# A minibinder for an archaeal nucleotidyltransferase domain

The binder covers a surface made of a helix with both hydrophobic and charged side chains, the loop leading into it, a neighboring strand and a further helical stretch. This surface belongs to an archaeal nucleotidyltransferase domain-containing protein.

Target sequence: MDKREKIVQELRTFRKRMNKHYPIAELIFFGSIARGEFREDSDIDLIIVSEKFKGMNFIKRAARAYDYWVLDYPVDFLCYTPEEFEKRKRRIGLVAQALEEGMAV

Starting binder, 75 residues: RAERIRSLPPDKQEEVKEQFQEFAQRVLGLEPSDDEGDVSAERLYFQLMEVARKKGPRAEKRAIRFVDDLLDAAQ

Folding the sequences together gives this model.
């Protein structure tokens, strides 16, 4: 199993763990690692969409996602409500890029 | 540090919250959302430190130094 496939399997486990408390509507793995362009210092890039993020500032959202992160990789979380995600899909930016080149987990 | 934040005047507490958000974006690599939430500067400090600790010892050291410098300047 190659490194990217192994990461995807670990991300599925992360989704299941987090989903118990923060139901995840979408989990999107993107960025250089998802494209197969590894560097030693590359971060895993993740979009996490959950209704439970409503009313939370972006720092708190990341803190809560980290509660479920056990992978031995650096990660960058992009945490949105479904409403925020739908808005960002329609404009130029990281979400549109992630949907174009990333993969749903 | 939490006590120093609580002791700041309200306008300084809002300035500190803005600085925490800037640090989170620029140093911790977080992306802002549309929803700010209604959060105290003290609570935001604890949330910032939770993220910094999880990112690793280097990020934690940077966050501690940033907060100390910010609070020294706010006095």
């Amino acid at each position: 199993m190659d490194k990217r496939e192994k990461i995807v399997q670990e991300l599925r486990t992360f989704r299941k763990r987090m989903n118990k408390h923060y139901p995840i509507a979408e989990l999107i793995f993107f960025g250089s690692i998802a494209r197969g362009e590894f560097r030693e210092d590359s971060d895993i890039d993740l979009i996490i969409v959950s209704e439970k993020f409503k009313g939370m500032n972006f720092i708190k959202r990341a803190a809560r996602a980290y509660d479920y992160w056990v992978l031995d990789y650096p990660v960058d979380f992009l945490c949105y409500t479904p409403e925020e995600f739908e808005k960002r899909k329609r404009r130029i930016g990281l979400v549109a890029q992630a949907l174009e080149e990333g993969m749903a987990v | 540090r939490a006590e120093r934040i609580r002791s700041l005047p309200p306008d300084k507490q809002e300035e500190v919250k803005e600085q925490f958000q800037e640090f989170a974006q620029r140093v911790l690599g977080l992306e802002p959302s549309d929803d700010e939430g209604d959060v105290s500067a003290e609570r935001l400090y604890f949330q910032l430190m939770e993220v910094a600790r999880k990112k690793g010892p280097r990020a934690e050291k940077r966050a501690i130094r940033f907060v100390d410098d910010l609070l020294d300047a706010a006095q």

No experimental measurements stand behind these structures or binding outcomes; all are predictions.

1. Does the Gln47Asp variant gain or lose predicted affinity for the target? It gains affinity. In the binder's third helix, Gln47 hydrogen-bonds to target Asn57 and touches Lys60. Aspartate trades that bond for a salt bridge with Arg64 and lies against Ile59 and Lys60, while binder Gln21, Glu36 and Leu44 pick up contacts with Asn57. A negative charge probably suits this basic patch. The mutation is kept.

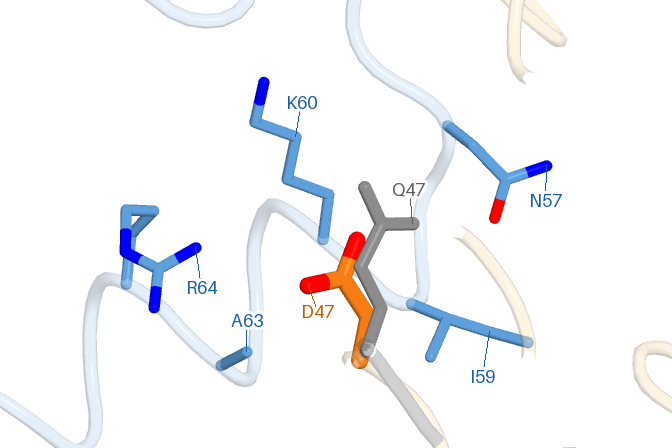
Gln47Asp near target Asn57, Lys60 and Arg64, with the old side chain gray, the new one orange and target residues blue. These views use one predicted model apiece and draw its polar contacts as dashes; the discussion ignores those that don't recur across predictions.

2. Good or bad for predicted binding: Asp35Leu? Very bad. Asp35, in a binder loop, hydrogen-bonds to the backbone of target Gly55 and, through its own backbone, to Glu84. Leucine's side chain cannot hydrogen-bond, which may explain the drop, but the modelled complex is too uncertain to show its contacts. Aspartate stays.

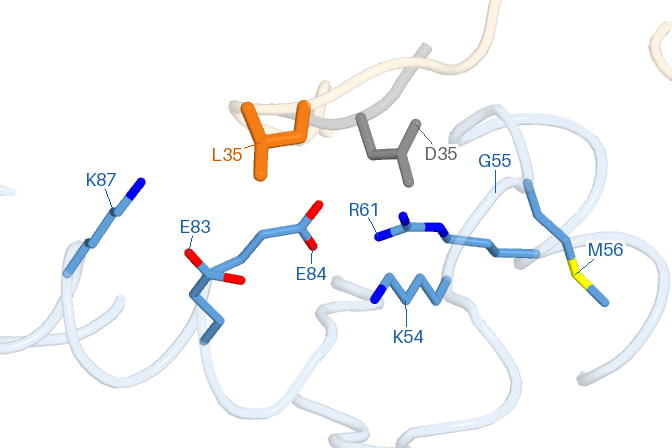
Asp35Leu near target Gly55, Arg61 and Glu84.

3. Is Glu50Tyr predicted to improve on the best design so far? Yes, it is an improvement. Glu50, in the binder's third helix, forms a salt bridge with target Arg64 but sits close to negatively charged Asp67. Tyrosine keeps the contact with Ala63 and hydrogen-bonds to Asp67. Replacing repulsion with a bond apparently outweighs losing both the bridge and binder Lys54's hydrogen bond to the target Tyr66 backbone. Tyr50 is carried forward.

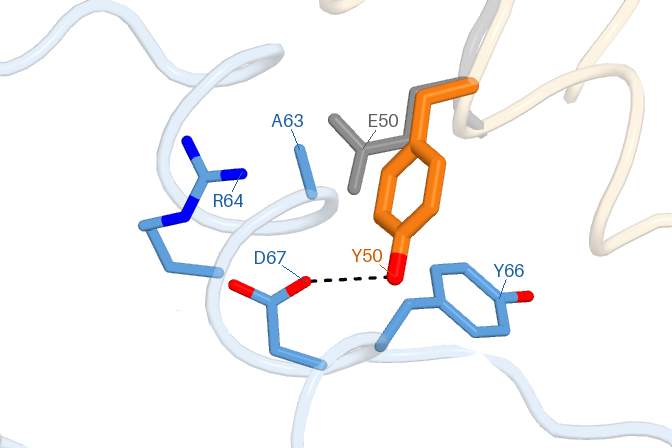
Glu50Tyr near target Ala63, Arg64 and Asp67.

4. If Gln21Phe and Tyr50Glu were the only differences from the best design so far, would predicted binding remain the same? No, it would decrease. In the binder's second helix, Phe21 touches target Asn57, Phe58 and Ile59 but lacks glutamine's hydrogen bond to Asn57. Glu50 regains the Arg64 bridge, along with the repulsion from Asp67. Undoing the previous gain is a likely cause, though this pair cannot apportion the loss. Neither mutation is kept.

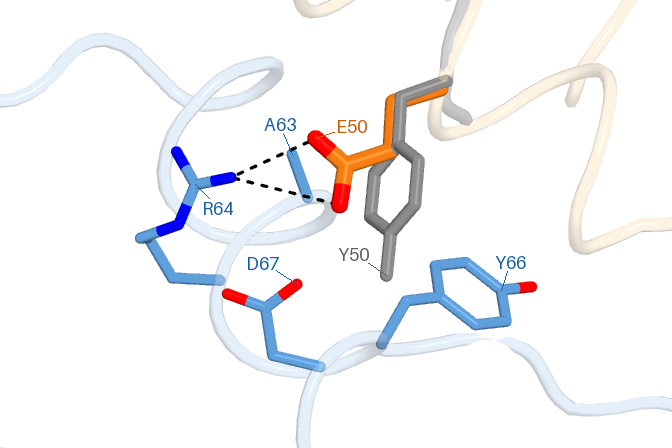
Tyr50Glu near target Arg64 and Asp67.

5. Claim: the Lys54Leu variant is predicted to bind better than the best design so far. Agree or disagree? Disagree; it binds worse. Both side chains rest against target Tyr66 from the binder's third helix, so the contacts do not explain the loss. Lysine stays.

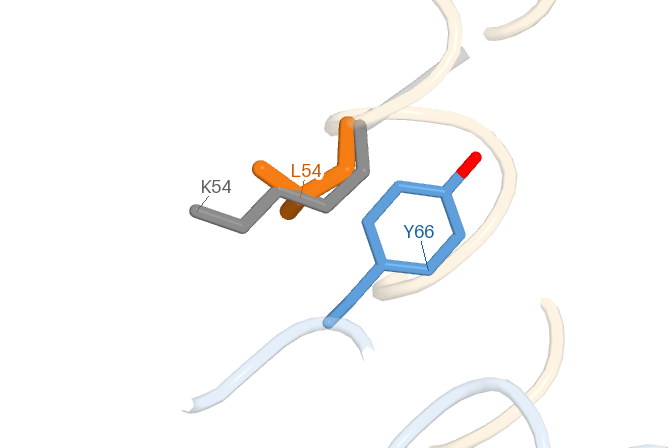
Lys54Leu beside target Tyr66.

6. Is the Gln25Glu variant predicted to be worse at binding than the best design so far? No, they are comparable. Gln25, in the second helix, leans on target Phe58, whereas glutamate only grazes it. Binder Asp34 also loses its contacts with target Glu84, at no evident cost. Glutamine is retained.

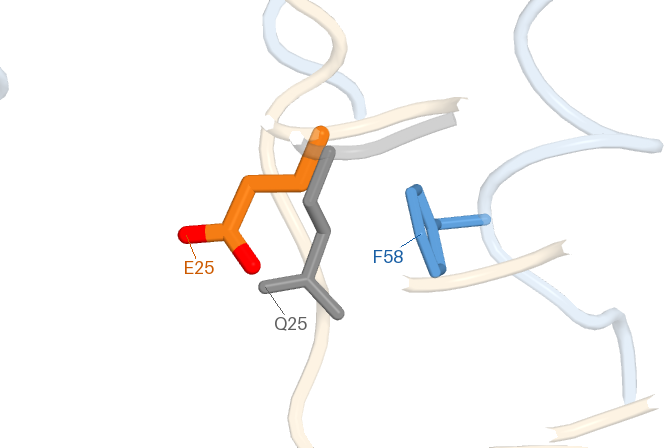
Gln25Glu beside target Phe58.

7. Does Phe20Met gain or lose predicted affinity? Neither; affinity is about the same. Both hydrophobic side chains merely brush target Ile59 from the second helix, so there is probably little contact to gain or lose. Phe20 remains.

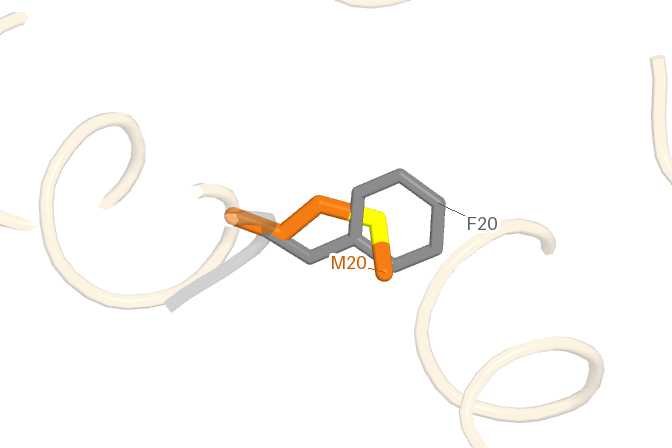
Phe20Met, with no target residue close enough to draw.

8. Good or bad for predicted binding: Ser33Thr with Val39Asp? Good. Both are binder loop positions that previously only skim the target. Threonine, larger by a methyl group, settles against target Arg61, Tyr80 and Glu84, and Asp39 forms a salt bridge with Lys60. Binder Asp35 gains a bridge to Arg61, and it replaces Asp34 as the acid uncomfortably close to Glu84. Closer fit and better charge pairing could both contribute, so neither mutation takes sole credit. Both are carried forward.

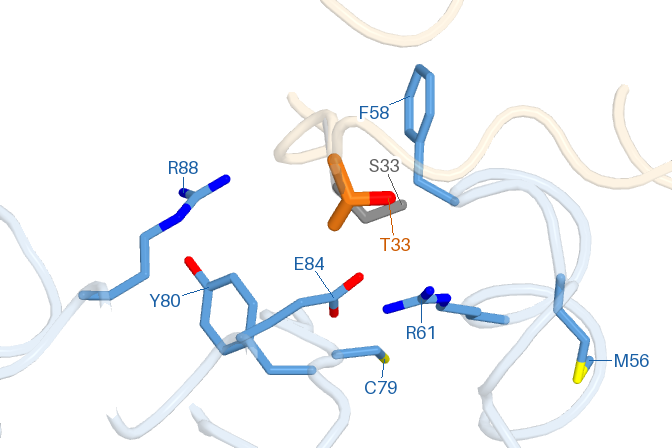
Ser33Thr near target Arg61, Tyr80 and Glu84.

9. Is Phe20His with Tyr50Leu predicted to improve on the best design so far? No, it is a large step backward. Neither new residue holds a steady contact with the target. Tyrosine's fit against target Ala63 and Tyr66 and its bond to Asp67 disappear, as does binder Lys55's bond to the Val75 backbone. Losing tyrosine is a plausible cause, but polar histidine could also disturb the binder's own packing. Both are discarded.

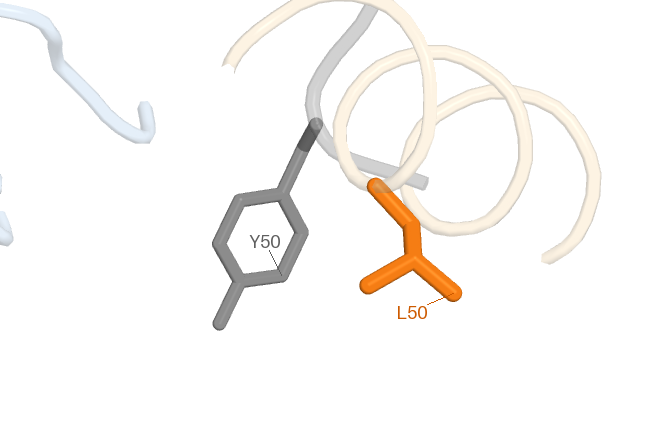
Tyr50Leu, with the old binder laid onto the new pose and no target residue near enough to draw.

10. If Leu48Phe were the only difference, would predicted binding remain the same? Yes, roughly. Either side chain meets target Ile59 from the third helix, suggesting that leucine already supplies enough hydrophobic surface. Leu48 stays.

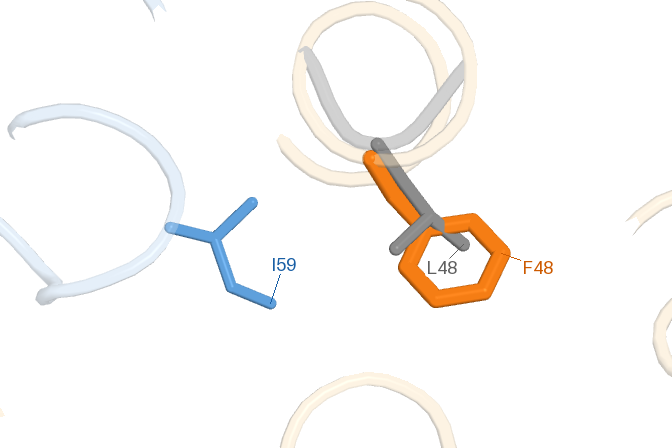
Leu48Phe beside target Ile59.

11. Claim: Glu31Ala with Glu36Lys makes a better predicted binder. Agree or disagree? Disagree; it is about equal. In the binder loop, Ala31 still touches target Leu78 but gives up the Tyr80 contact and a salt bridge with Arg88. Position 36 bonds to target Asn57 through its backbone, which survives the charge reversal. The bridge seems dispensable, unless the two mutations offset each other. Neither is adopted.

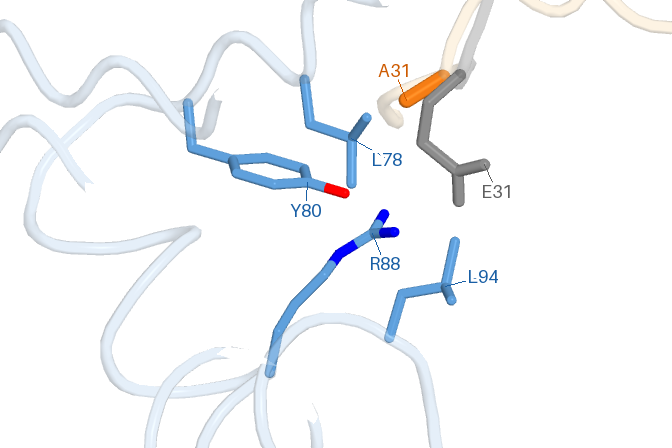
Glu31Ala near target Leu78, Tyr80 and Arg88.

12. Is Ser7Ala with Gln25Glu predicted to bind worse than the best design so far? No, they are comparable. Position 7, in the binder's first helix, has no lasting target contact with either residue, and position 25 now only grazes target Phe58 either way. Both are left as they were.

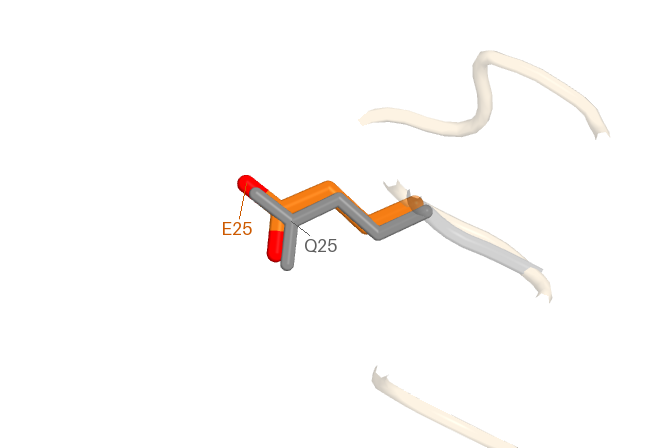
Gln25Glu, with no target residue close enough to draw.

13. Does Asp35Phe gain or lose predicted affinity? It loses affinity. Phenylalanine still touches target Gly55 and removes the repulsion from Glu84, but forfeits the hydrogen bond to Gly55's backbone and the Arg61 salt bridge. Together with the leucine result, this suggests that the site needs a polar side chain. Asp35 stays.

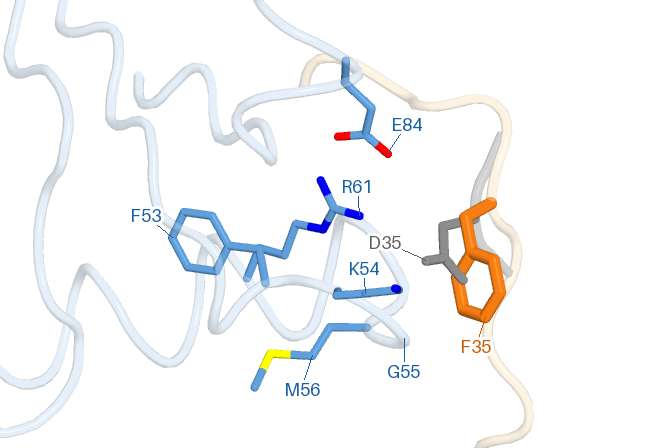
Asp35Phe near target Gly55, Arg61 and Glu84.

14. Good or bad for predicted binding: Gln21Phe alone? Neither good nor bad. The ring adds contact with target Ile59 but gives up the hydrogen bond to Asn57. Binder Glu36 and Leu44 also let go of Asn57, while Asp39 bonds to it. These exchanges seem to balance, pointing to Tyr50Glu as the likelier cause of the loss in variant 4. Gln21 is retained.

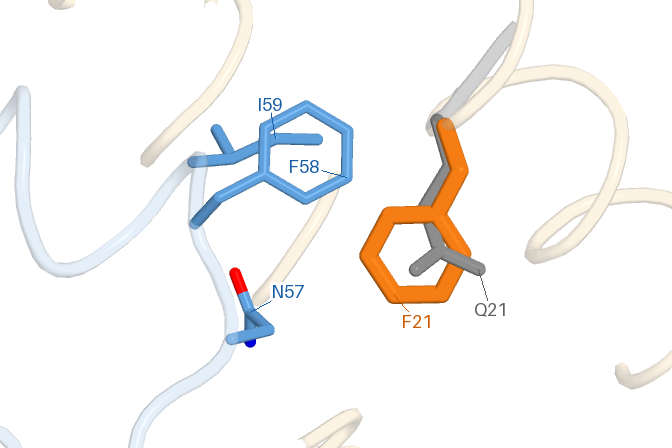
Gln21Phe near target Asn57, Phe58 and Ile59.

15. Is Gln25Glu alone predicted to improve on the best design so far, which now carries Thr33 and Asp39? No, it is roughly equal. Both residues hardly reach target Phe58, and the added charge finds no partner on the target. Glutamine remains.

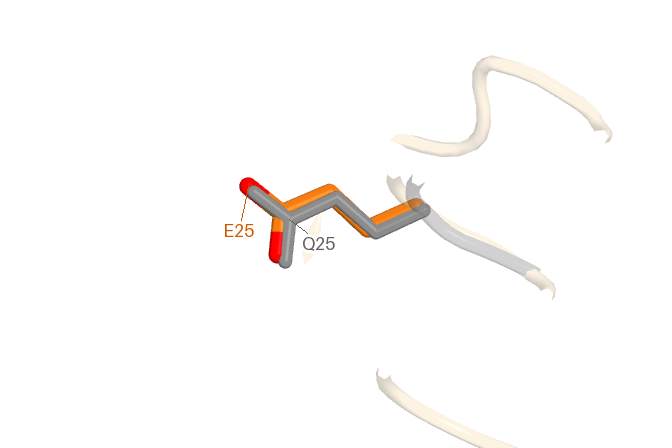
Gln25Glu, with no target residue within drawing range.

16. If Ala24Gly were the only difference, would predicted binding remain the same? Yes, about the same. Alanine's methyl group, in the second helix, nestles against target Phe58 and Ile59, while glycine scarcely reaches Phe58. Binder Glu31 gains a hydrogen bond to target Tyr80, which may compensate. Ala24 stays.

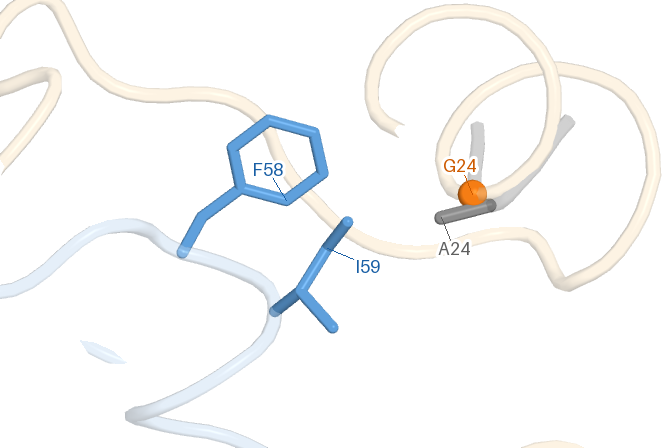
Ala24Gly beside target Phe58 and Ile59.

17. Claim: Glu36Gln gives a better predicted binder. Agree or disagree? Disagree; it is about equal. The loop's backbone hydrogen bond to target Asn57 persists, as it does with lysine, so this side chain probably matters little. Glu36 is retained.

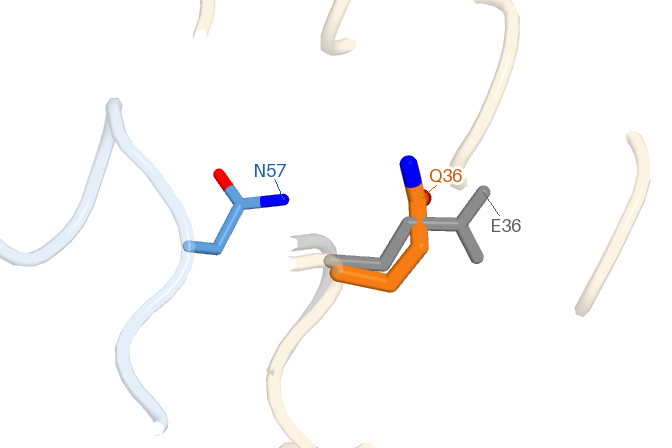
Glu36Gln beside target Asn57.

The best design overall is variant 8, carrying Ser33Thr, Val39Asp, Gln47Asp and Glu50Tyr. It is predicted to bind far better than the starting binder, with a confidently modelled interface.

Final sequence: RAERIRSLPPDKQEEVKEQFQEFAQRVLGLEPTDDEGDDSAERLYFDLMYVARKKGPRAEKRAIRFVDDLLDAAQ

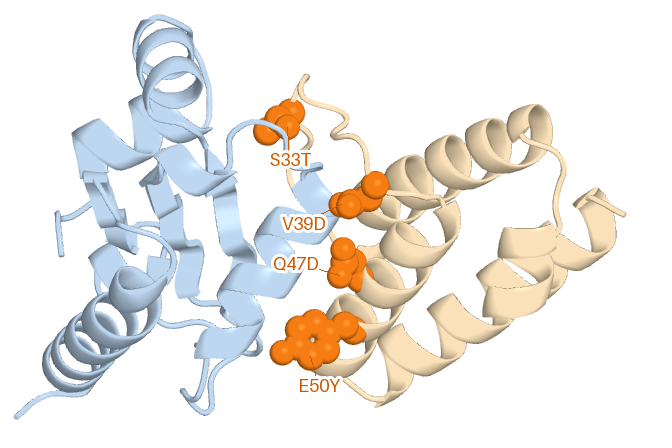
The whole final complex, with the target pale blue, the binder pale orange and the side chains that differ from the start as orange spheres.

What does this target want from a binder? The predictions favor acidic side chains facing its basic residues: binder Asp47 at Arg64, Asp35 at Arg61 and the Gly55 backbone, and Asp39 at Lys60, though Asp39 is tested only together with the snugly fitting Thr33. They favor tyrosine at binder position 50, lying against target Ala63 and Tyr66 and hydrogen-bonding to Asp67, and lysine over leucine at 54.

Binder Ala24, Leu30, Leu48 and Val51 cover the hydrophobic patch of target Phe58, Ile59, Ala62 and Ala63, and binder Lys55 pairs with target Asp76. Aromatic rings at binder positions 21 or 48 bring no predicted gain, and the mutations tried at 25 and 36 make little difference. The predictions argue against hydrophobic replacements for Asp35, an acid at position 50 beside target Asp67, and the combination of His20 with Leu50.